# Side-chain replacements in a minibinder against the nitrite reductase small subunit

The target was the nitrite reductase (NADH) small subunit.

Target sequence: MTLTATHPASAPHAVTGTATASEQAAWHPVCPLDRLEPLWAEAALVAGEQLAVVRLPSDEVLAVSHWDPYANAPVMARGIVGSRQGRPTLASPLHKQVYDLATGQCLTDPALRLATFPVRVRDRIVEVRAA

Starting minibinder sequence: QSIMEILIDQLKEVLKKQLGVTDAELEAVRQGSANLEEEFFKLLGMFEVLKLKKAEAQGKKVYIVPDKRVKQLHKAFIEVLAQ

Predicted complex (target, then binder):
């Protein structure tokens, strides 16, 4: 068992018994907004995607891949939420790469990017758009 | 025994008790880590991976990894690093 044994988030590809079209993304209810501590990332599994979900003090919620492309490991939810020039960021816990949470762009290495996922809050329920 | 080592030991106990991780697997993480910080975050990542795999095996489609004790250990470790 290893931290790098599986990269599950990018493979909702159906094989047997799941040949339904996965191309249509859907909004998935995840949790009440109250379950998220502001500025504290949580690991989530949504429609086969491993995510880091972050509530900002404004009650905006952002979601990025849990997979750190630099570390090649699913660790982003355990990173440090911060800001840089007013932009919310998530720093990897292993190698201190800093990613812009809204765009996924790494601010310390232009070759790196986290996948981002649309999030909305409806009736105080956090919803994430994923396959 | 340093505060970091105490927190690492407590996280190892959670991994063993909740997720059945073996002493050999934990030792492999220690030996593969350059320092205590790296070891702690690798163990934390192991916890996340195993909890998510357990949720998938149980048929859950949406799952936040809820663990108050691990969250407390994580916050405590970050406080130590900030000093």
């Amino acid at each position: 068992m290893t931290l790098t044994a599986t990269h599950p988030a990018s493979a909702p590809h159906a094989v047997t018994g799941t040949a339904t079209a996965s191309e249509q993304a859907a909004w998935h209810p995840v949790c009440p907004l109250d379950r998220l501590e502001p500025l504290w990332a949580e690991a989530a599994l949504v429609a086969g995607e491993q995510l880091a979900v972050v509530r900002l003090p404004s009650d905006e919620v952002l979601a990025v891949s849990h997979w750190d492309p630099y570390a090649n490991a699913p660790v982003m939810a355990r990173g440090i939420v911060g800001s840089r020039q007013g932009r919310p960021t998530l720093a990897s816990p292993l190698h201190k790469q800093v990613y812009d949470l809204a765009t996924g762009q790494c601010l310390t290495d232009p070759a790196l990017r986290l996948a981002t996922f649309p999030v909305r809050v409806r009736d105080r329920i956090v919803e994430v758009r994923a396959a | 025994q340093s505060i970091m080592e105490i927190l690492i030991d407590q996280l190892k106990e959670v991994l063993k008790k909740q997720l059945g991780v073996t002493d050999a697997e934990l030792e492999a993480v220690r030996q593969g880590s350059a320092n205590l910080e790296e070891e702690f975050f690798k163990l934390l990542g192991m916890f996340e991976v195993l909890k998510l795999k357990k949720a998938e095996a149980q048929g859950k489609k949406v799952y936040i990894v809820p663990d108050k004790r691990v969250k407390q250990l994580h916050k405590a470790f970050i406080e130590v690093l900030a000093q």

All structures and effects on binding were computed, not measured, and reflect how a structure prediction model judged the interface.

## Round 1: E48D

E48, in the binder's third helix, lay against target R78 and formed a salt bridge with it. Its replacement by aspartate was predicted to boost binding greatly, and this variant became the baseline. D48 kept the bridge and also met target A43 and H66. Binder L52 reached A43 too, while binder H74 lost a hydrogen bond to the R78 backbone. The shorter side chain probably let the helix sit more snugly without giving up the charge pair.

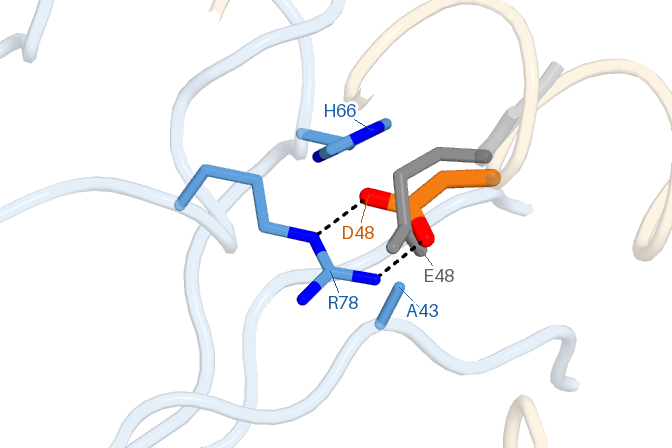
E48D with target A43, H66 and R78; the old side chain is gray, the new one orange and the target's residues blue. Only one of the repeated predictions is pictured each time, with dashes for its possible hydrogen bonds; the text counts only contacts that most of the models share.

## Round 2: E56L

Farther along that helix, E56, which rested on target L45, was changed to leucine. The variant ranked lower than the baseline and was dropped. L56 still touched L45, but binder L52 lost target A43. Extra hydrophobicity found no new partner and may have disturbed the neighboring fit.

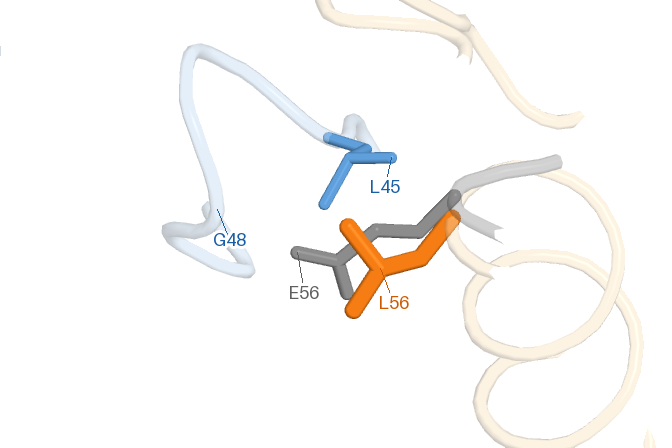
E56L beside target L45 and G48.

## Round 3: K71V

Valine replaced K71, a residue of the binder's fourth helix that lay on target W40 and formed salt bridges with target E37 and E42. The ranking hardly moved, and lysine stayed. V71 retained only W40, and binder L52 lost target A43. The bridges apparently added little, perhaps because binder K75 also paired with target E37.

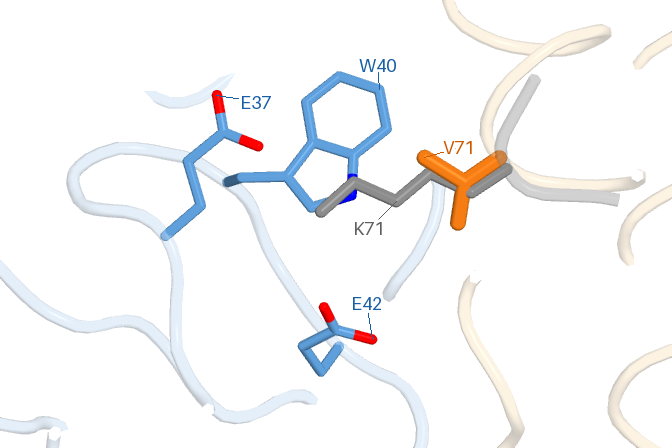
K71V with target E37, W40 and E42.

## Round 4: I64Y and V70D

I64Y altered a binder strand residue that contacted target V30 and C31, while V70D altered one that only grazed target R78. The pair scored about level with the baseline and was not kept. Y64 added target A44, D70 made a salt bridge with R78, and binder V62 reached target H28. These additions either mattered little or were offset by other costs.

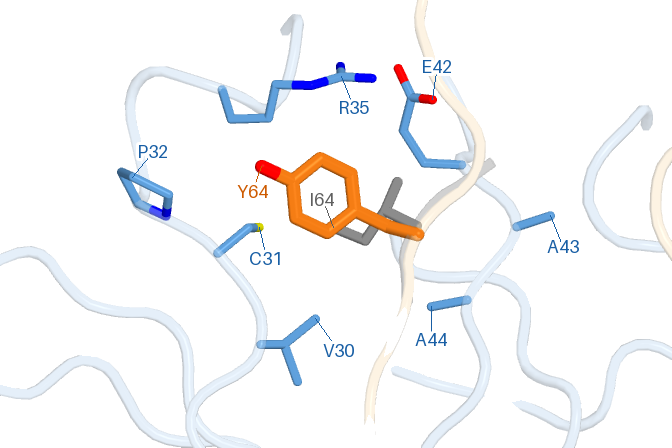
I64Y among target V30, C31 and A44.

## Round 5: I64M

The same isoleucine, against target V30 and C31, was next changed to methionine alone. Predicted binding was essentially unchanged, so I64 remained. M64 held those contacts and extended to target E42 and A44, suggesting that the site had room for a longer nonpolar side chain but no need of it.

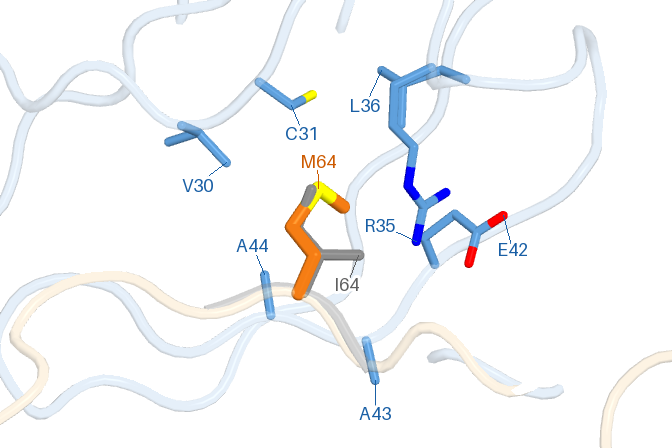
I64M with target V30, C31, E42 and A44.

## Round 6: Y63I and H74M

Binder Y63, whose backbone hydrogen-bonded to that of target L45, became isoleucine. Binder H74, which lay against target W40 and R78 and hydrogen-bonded to the latter, became methionine. The variant came out far behind in the prediction and was discarded. I63 preserved the backbone bond, whereas M74 kept the packing without the hydrogen bond. Binder V62 and I64 gained contacts, and binder L52 lost target A43. Either replacement could have caused the decline.

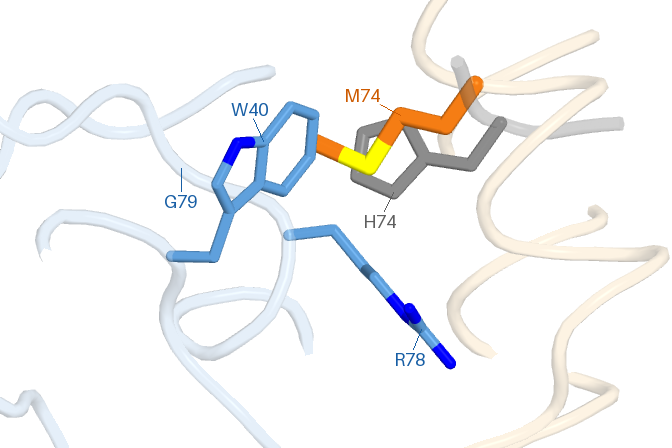
H74M near target W40, R78 and G79.

## Round 7: Y63I and H74Y

Y63I, opposite target L45, was now combined with tyrosine in place of the histidine beside target W40 and R78. This design scored far below the baseline and was set aside. I63 kept its backbone bond, and Y74 kept the packing while hydrogen-bonding to the backbone of target R78 and G79. Binder I64 gained contacts, but binder K71 lost target W40 and binder L52 lost target A43. The shared Y63I was a plausible cause, though it was never tested alone.

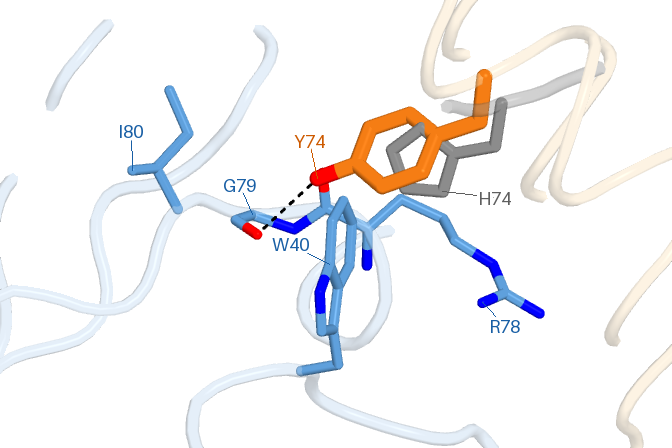
H74Y with target W40, R78, G79 and I80.

## Round 8: I64H and H74E

Histidine replaced binder I64 at target V30 and C31, and glutamate replaced binder H74 at target W40 and R78. Together they were predicted to diminish binding sharply, and neither was retained. E74 touched W40 and formed a salt bridge with R78, but H64 left V30 and C31 and merely brushed target A43. Losing that nonpolar packing may have been costly, although a penalty from E74 could not be excluded.

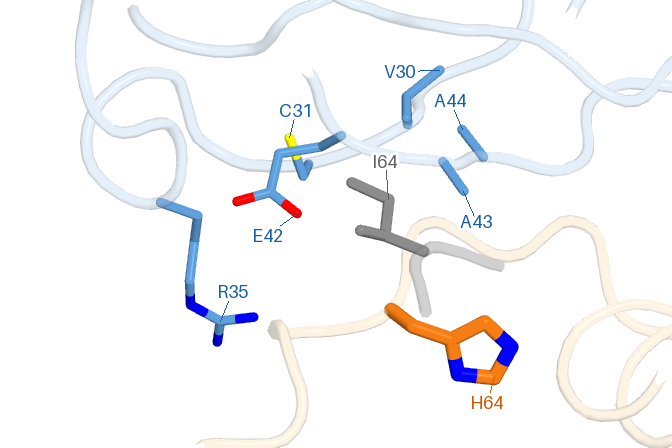
I64H with target V30, C31 and A43.

## Round 9: K42L and P66I

Binder K42, which contacted target L94, became leucine, and P66, a binder loop residue scarcely reaching target R35, became isoleucine. The design ranked higher and became the new baseline. L42 stayed on L94, while I66 settled against target R35 and E42. Binder I64 added target E42 and A44, and binder D48 lost target H66. A nonpolar partner for L94, fuller packing by the loop, or both could explain the gain.

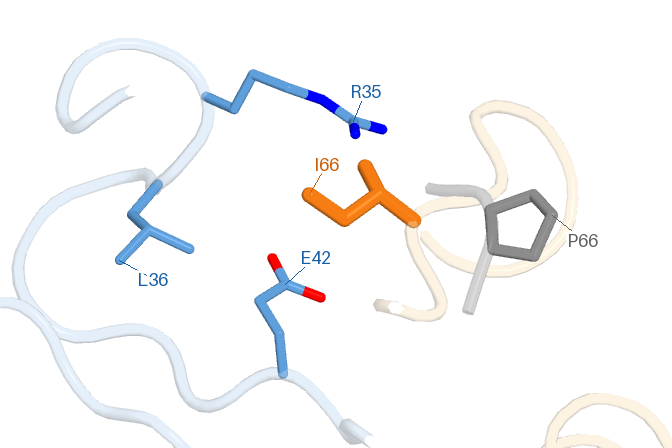
P66I beside target R35, L36 and E42.

## Round 10: I78L

Binder I78, in marginal contact with target W40, was exchanged for leucine. The result ranked alongside the baseline and was not adopted. L78 lay against target W40 and I80, but this extra packing seemed to contribute little.

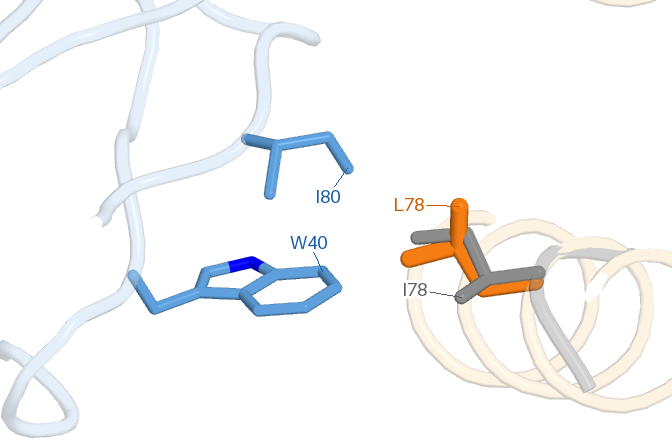
I78L with target W40 and I80.

## Round 11: V65H and H74F

Binder V65, which touched target A43 and shared a backbone hydrogen bond with it, became histidine. Binder H74, at target W40 and R78, became phenylalanine. The prediction showed no clear change, and the baseline stood. H65 kept only the backbone bond, and F74 only the packing. Binder D48 regained target H66, and binder K61 met target H28. Unless other changes compensated, the hydrogen bond from binder position 74 was dispensable.

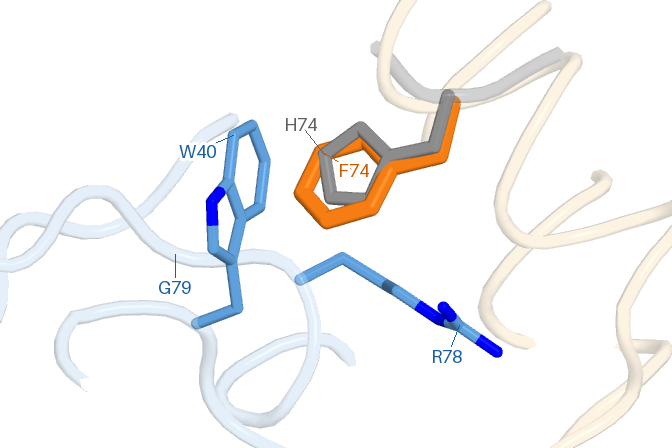
H74F alongside target W40, R78 and G79.

## Round 12: I66D

Aspartate took the place of binder I66, which rested on target R35 and E42. The variant was expected to bind about equally well, and isoleucine stayed. D66 formed a salt bridge with R35, binder D48 recovered target H66, and binder I64 lost target E42 and A44. A charge pair appeared able to substitute for packing here.

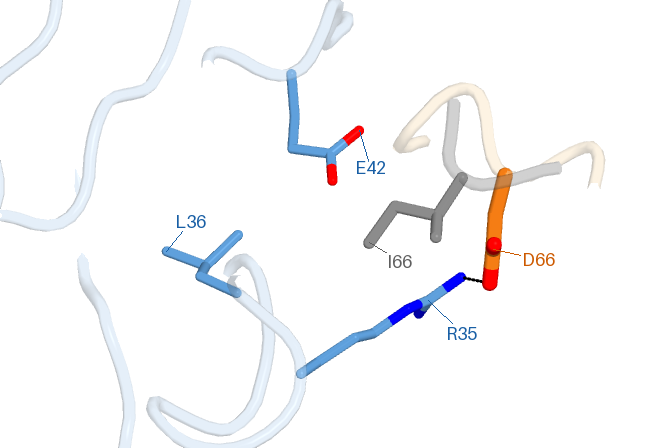
I66D near target R35, L36 and E42.

## Round 13: E38K

Binder E38, which only skimmed target L94, had its charge reversed with lysine. This scored much like the baseline and was not carried forward. K38 leaned on L94 but formed no salt bridge, consistent with charge mattering little at this position.

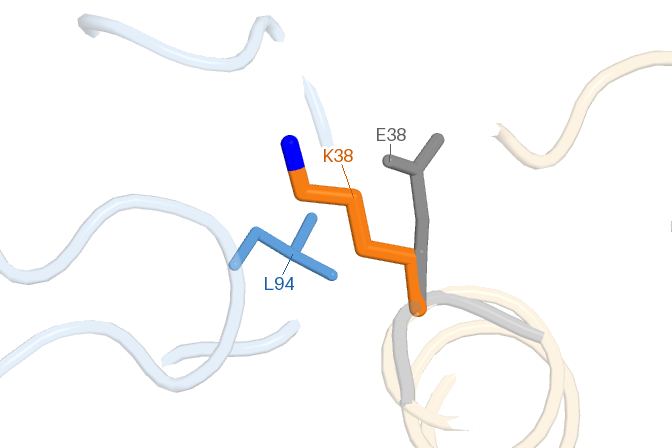
E38K beside target L94.

## Round 14: E37R

The binder's own E37, salt-bridged to target K96, was replaced by arginine. The ranking was about the same, and glutamate was retained. R37 hydrogen-bonded to the backbone of target P93, and binder F41 gained target R78. These contacts may have balanced the lost bridge.

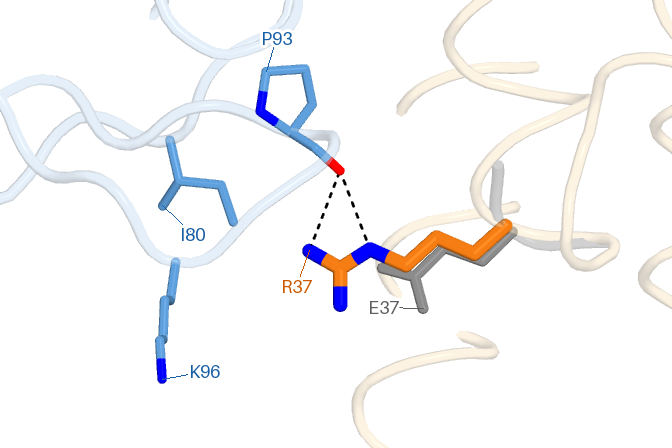
Binder E37R with target I80, P93 and K96.

## Round 15: K61E

K61, just before the binder's strand, made a backbone hydrogen bond with target A47 and was changed to glutamate. The variant came out roughly even in the prediction, leaving the baseline in place. E61 kept the bond and added packing against target H28 and A47. A main-chain interaction would be expected to tolerate such a charge reversal.

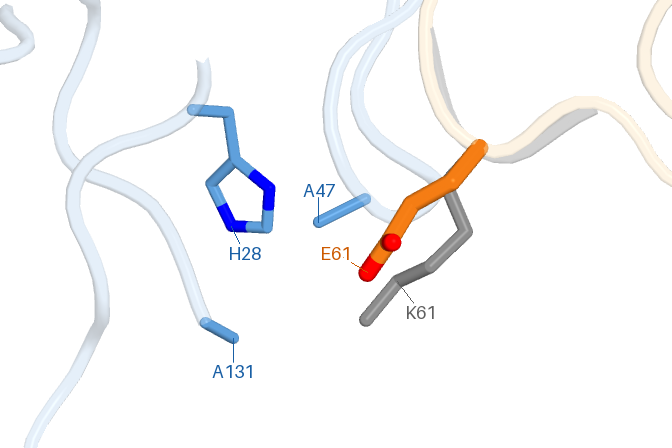
K61E near target H28 and A47.

## Round 16: L52M

Methionine replaced binder L52, which sat against target A43, A44, L45 and Q50. The variant was expected to be a stronger binder and became the baseline. M52 kept all but A43. Binder D48 now touched and hydrogen-bonded to target H66, and binder F41 reached target R78. The flexible, unbranched side chain may have helped the rest of the helix seat itself.

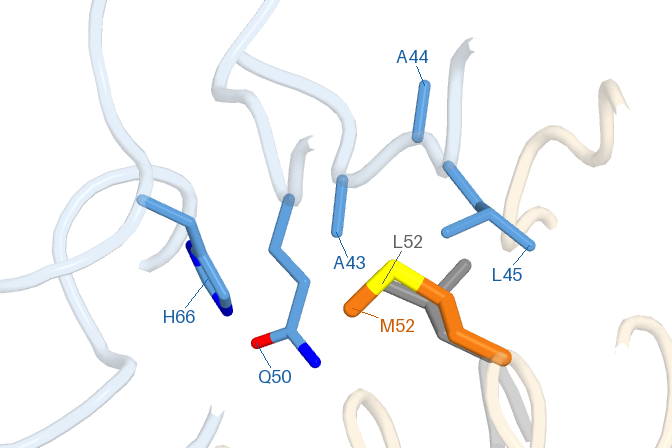
L52M among target A43, A44, L45, Q50 and H66.

## Round 17: L44M and V62T

Binder L44, lying on target R78, became methionine, and binder V62, against target H28 and V30, became threonine. The pair ranked close to the baseline and was not kept. M44 stayed on R78, while T62 traded V30 for target P29 and V46 and hydrogen-bonded to the P29 backbone. Binder I64 lost target A44 and binder H74 lost a hydrogen bond to R78, so gains and losses may have cancelled.

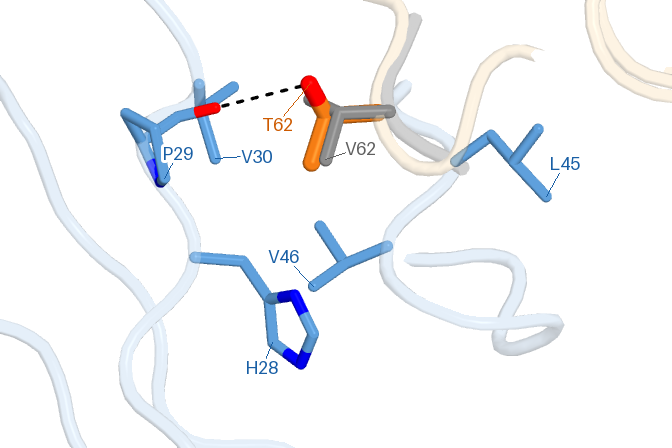
V62T with target H28, P29, V30 and V46.

## Round 18: V14L

V14, in the binder's first helix, had no lasting contact with the target and was enlarged to leucine. Predicted binding stayed about level, and valine remained. L14 was likewise away from the interface, which probably explained the lack of effect.

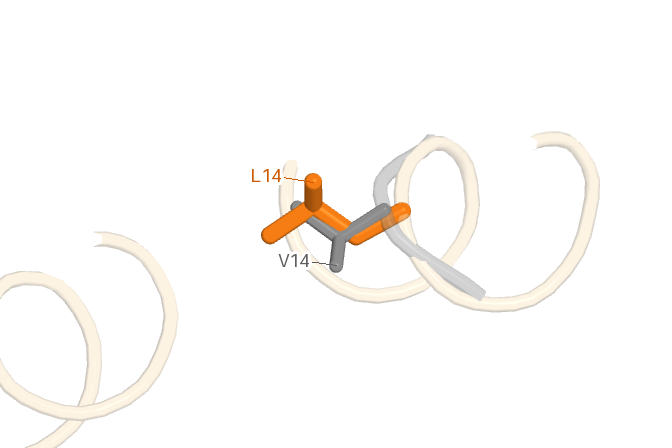
V14L, with no target residue near enough to be drawn.

## Round 19: K61D

Binder K61, bonded through its backbone to target A47, was this time replaced by aspartate. The design scored on a par with the baseline and was not adopted. D61 preserved the bond, again suggesting that the main chain mattered more here than the charge.

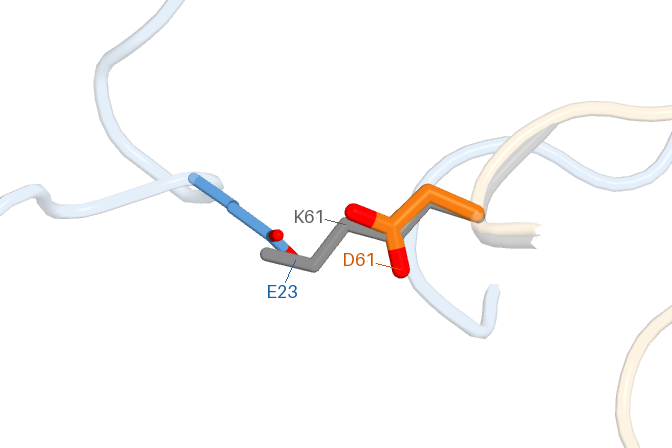
K61D with target E23.

## The final design and what the predictions favor

The best design came from round 16 and carried K42L, E48D, L52M and P66I. It ranked far above the start, and its interface was predicted with confidence.

Final sequence: QSIMEILIDQLKEVLKKQLGVTDAELEAVRQGSANLEEEFFLLLGMFDVLKMKKAEAQGKKVYIVIDKRVKQLHKAFIEVLAQ

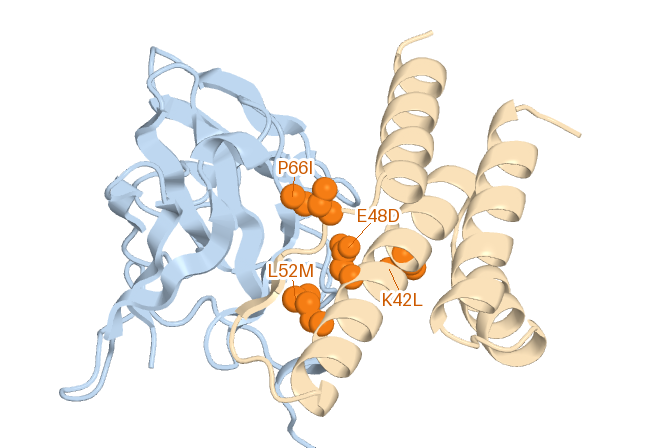
The final complex, with the target pale blue, the binder pale orange and side chains that differ from the start as orange spheres.

The modelled interface rested on the binder's third helix, on backbone pairing of binder K61, Y63 and V65 with target A47, L45 and A43, and on the fourth helix covering target W40. In the third helix, the predictions favor a short acid at position 48, facing target R78 and H66, and a flexible methionine at 52, against target A44, L45 and Q50. They also favor leucine at 42, on target L94, together with isoleucine at 66, on target R35, although aspartate served comparably at 66. Binder position 64 appears to suit a largely nonpolar side chain covering target V30 and C31.

The predictions disfavor leucine at binder position 56, Y63I combined with H74M or H74Y, and I64H combined with H74E, so keeping Y63, I64 and H74 is the cautious choice. Charge changes at binder positions 37, 38, 61 and 71 made little difference, and added contacts alone did not reliably raise predicted binding.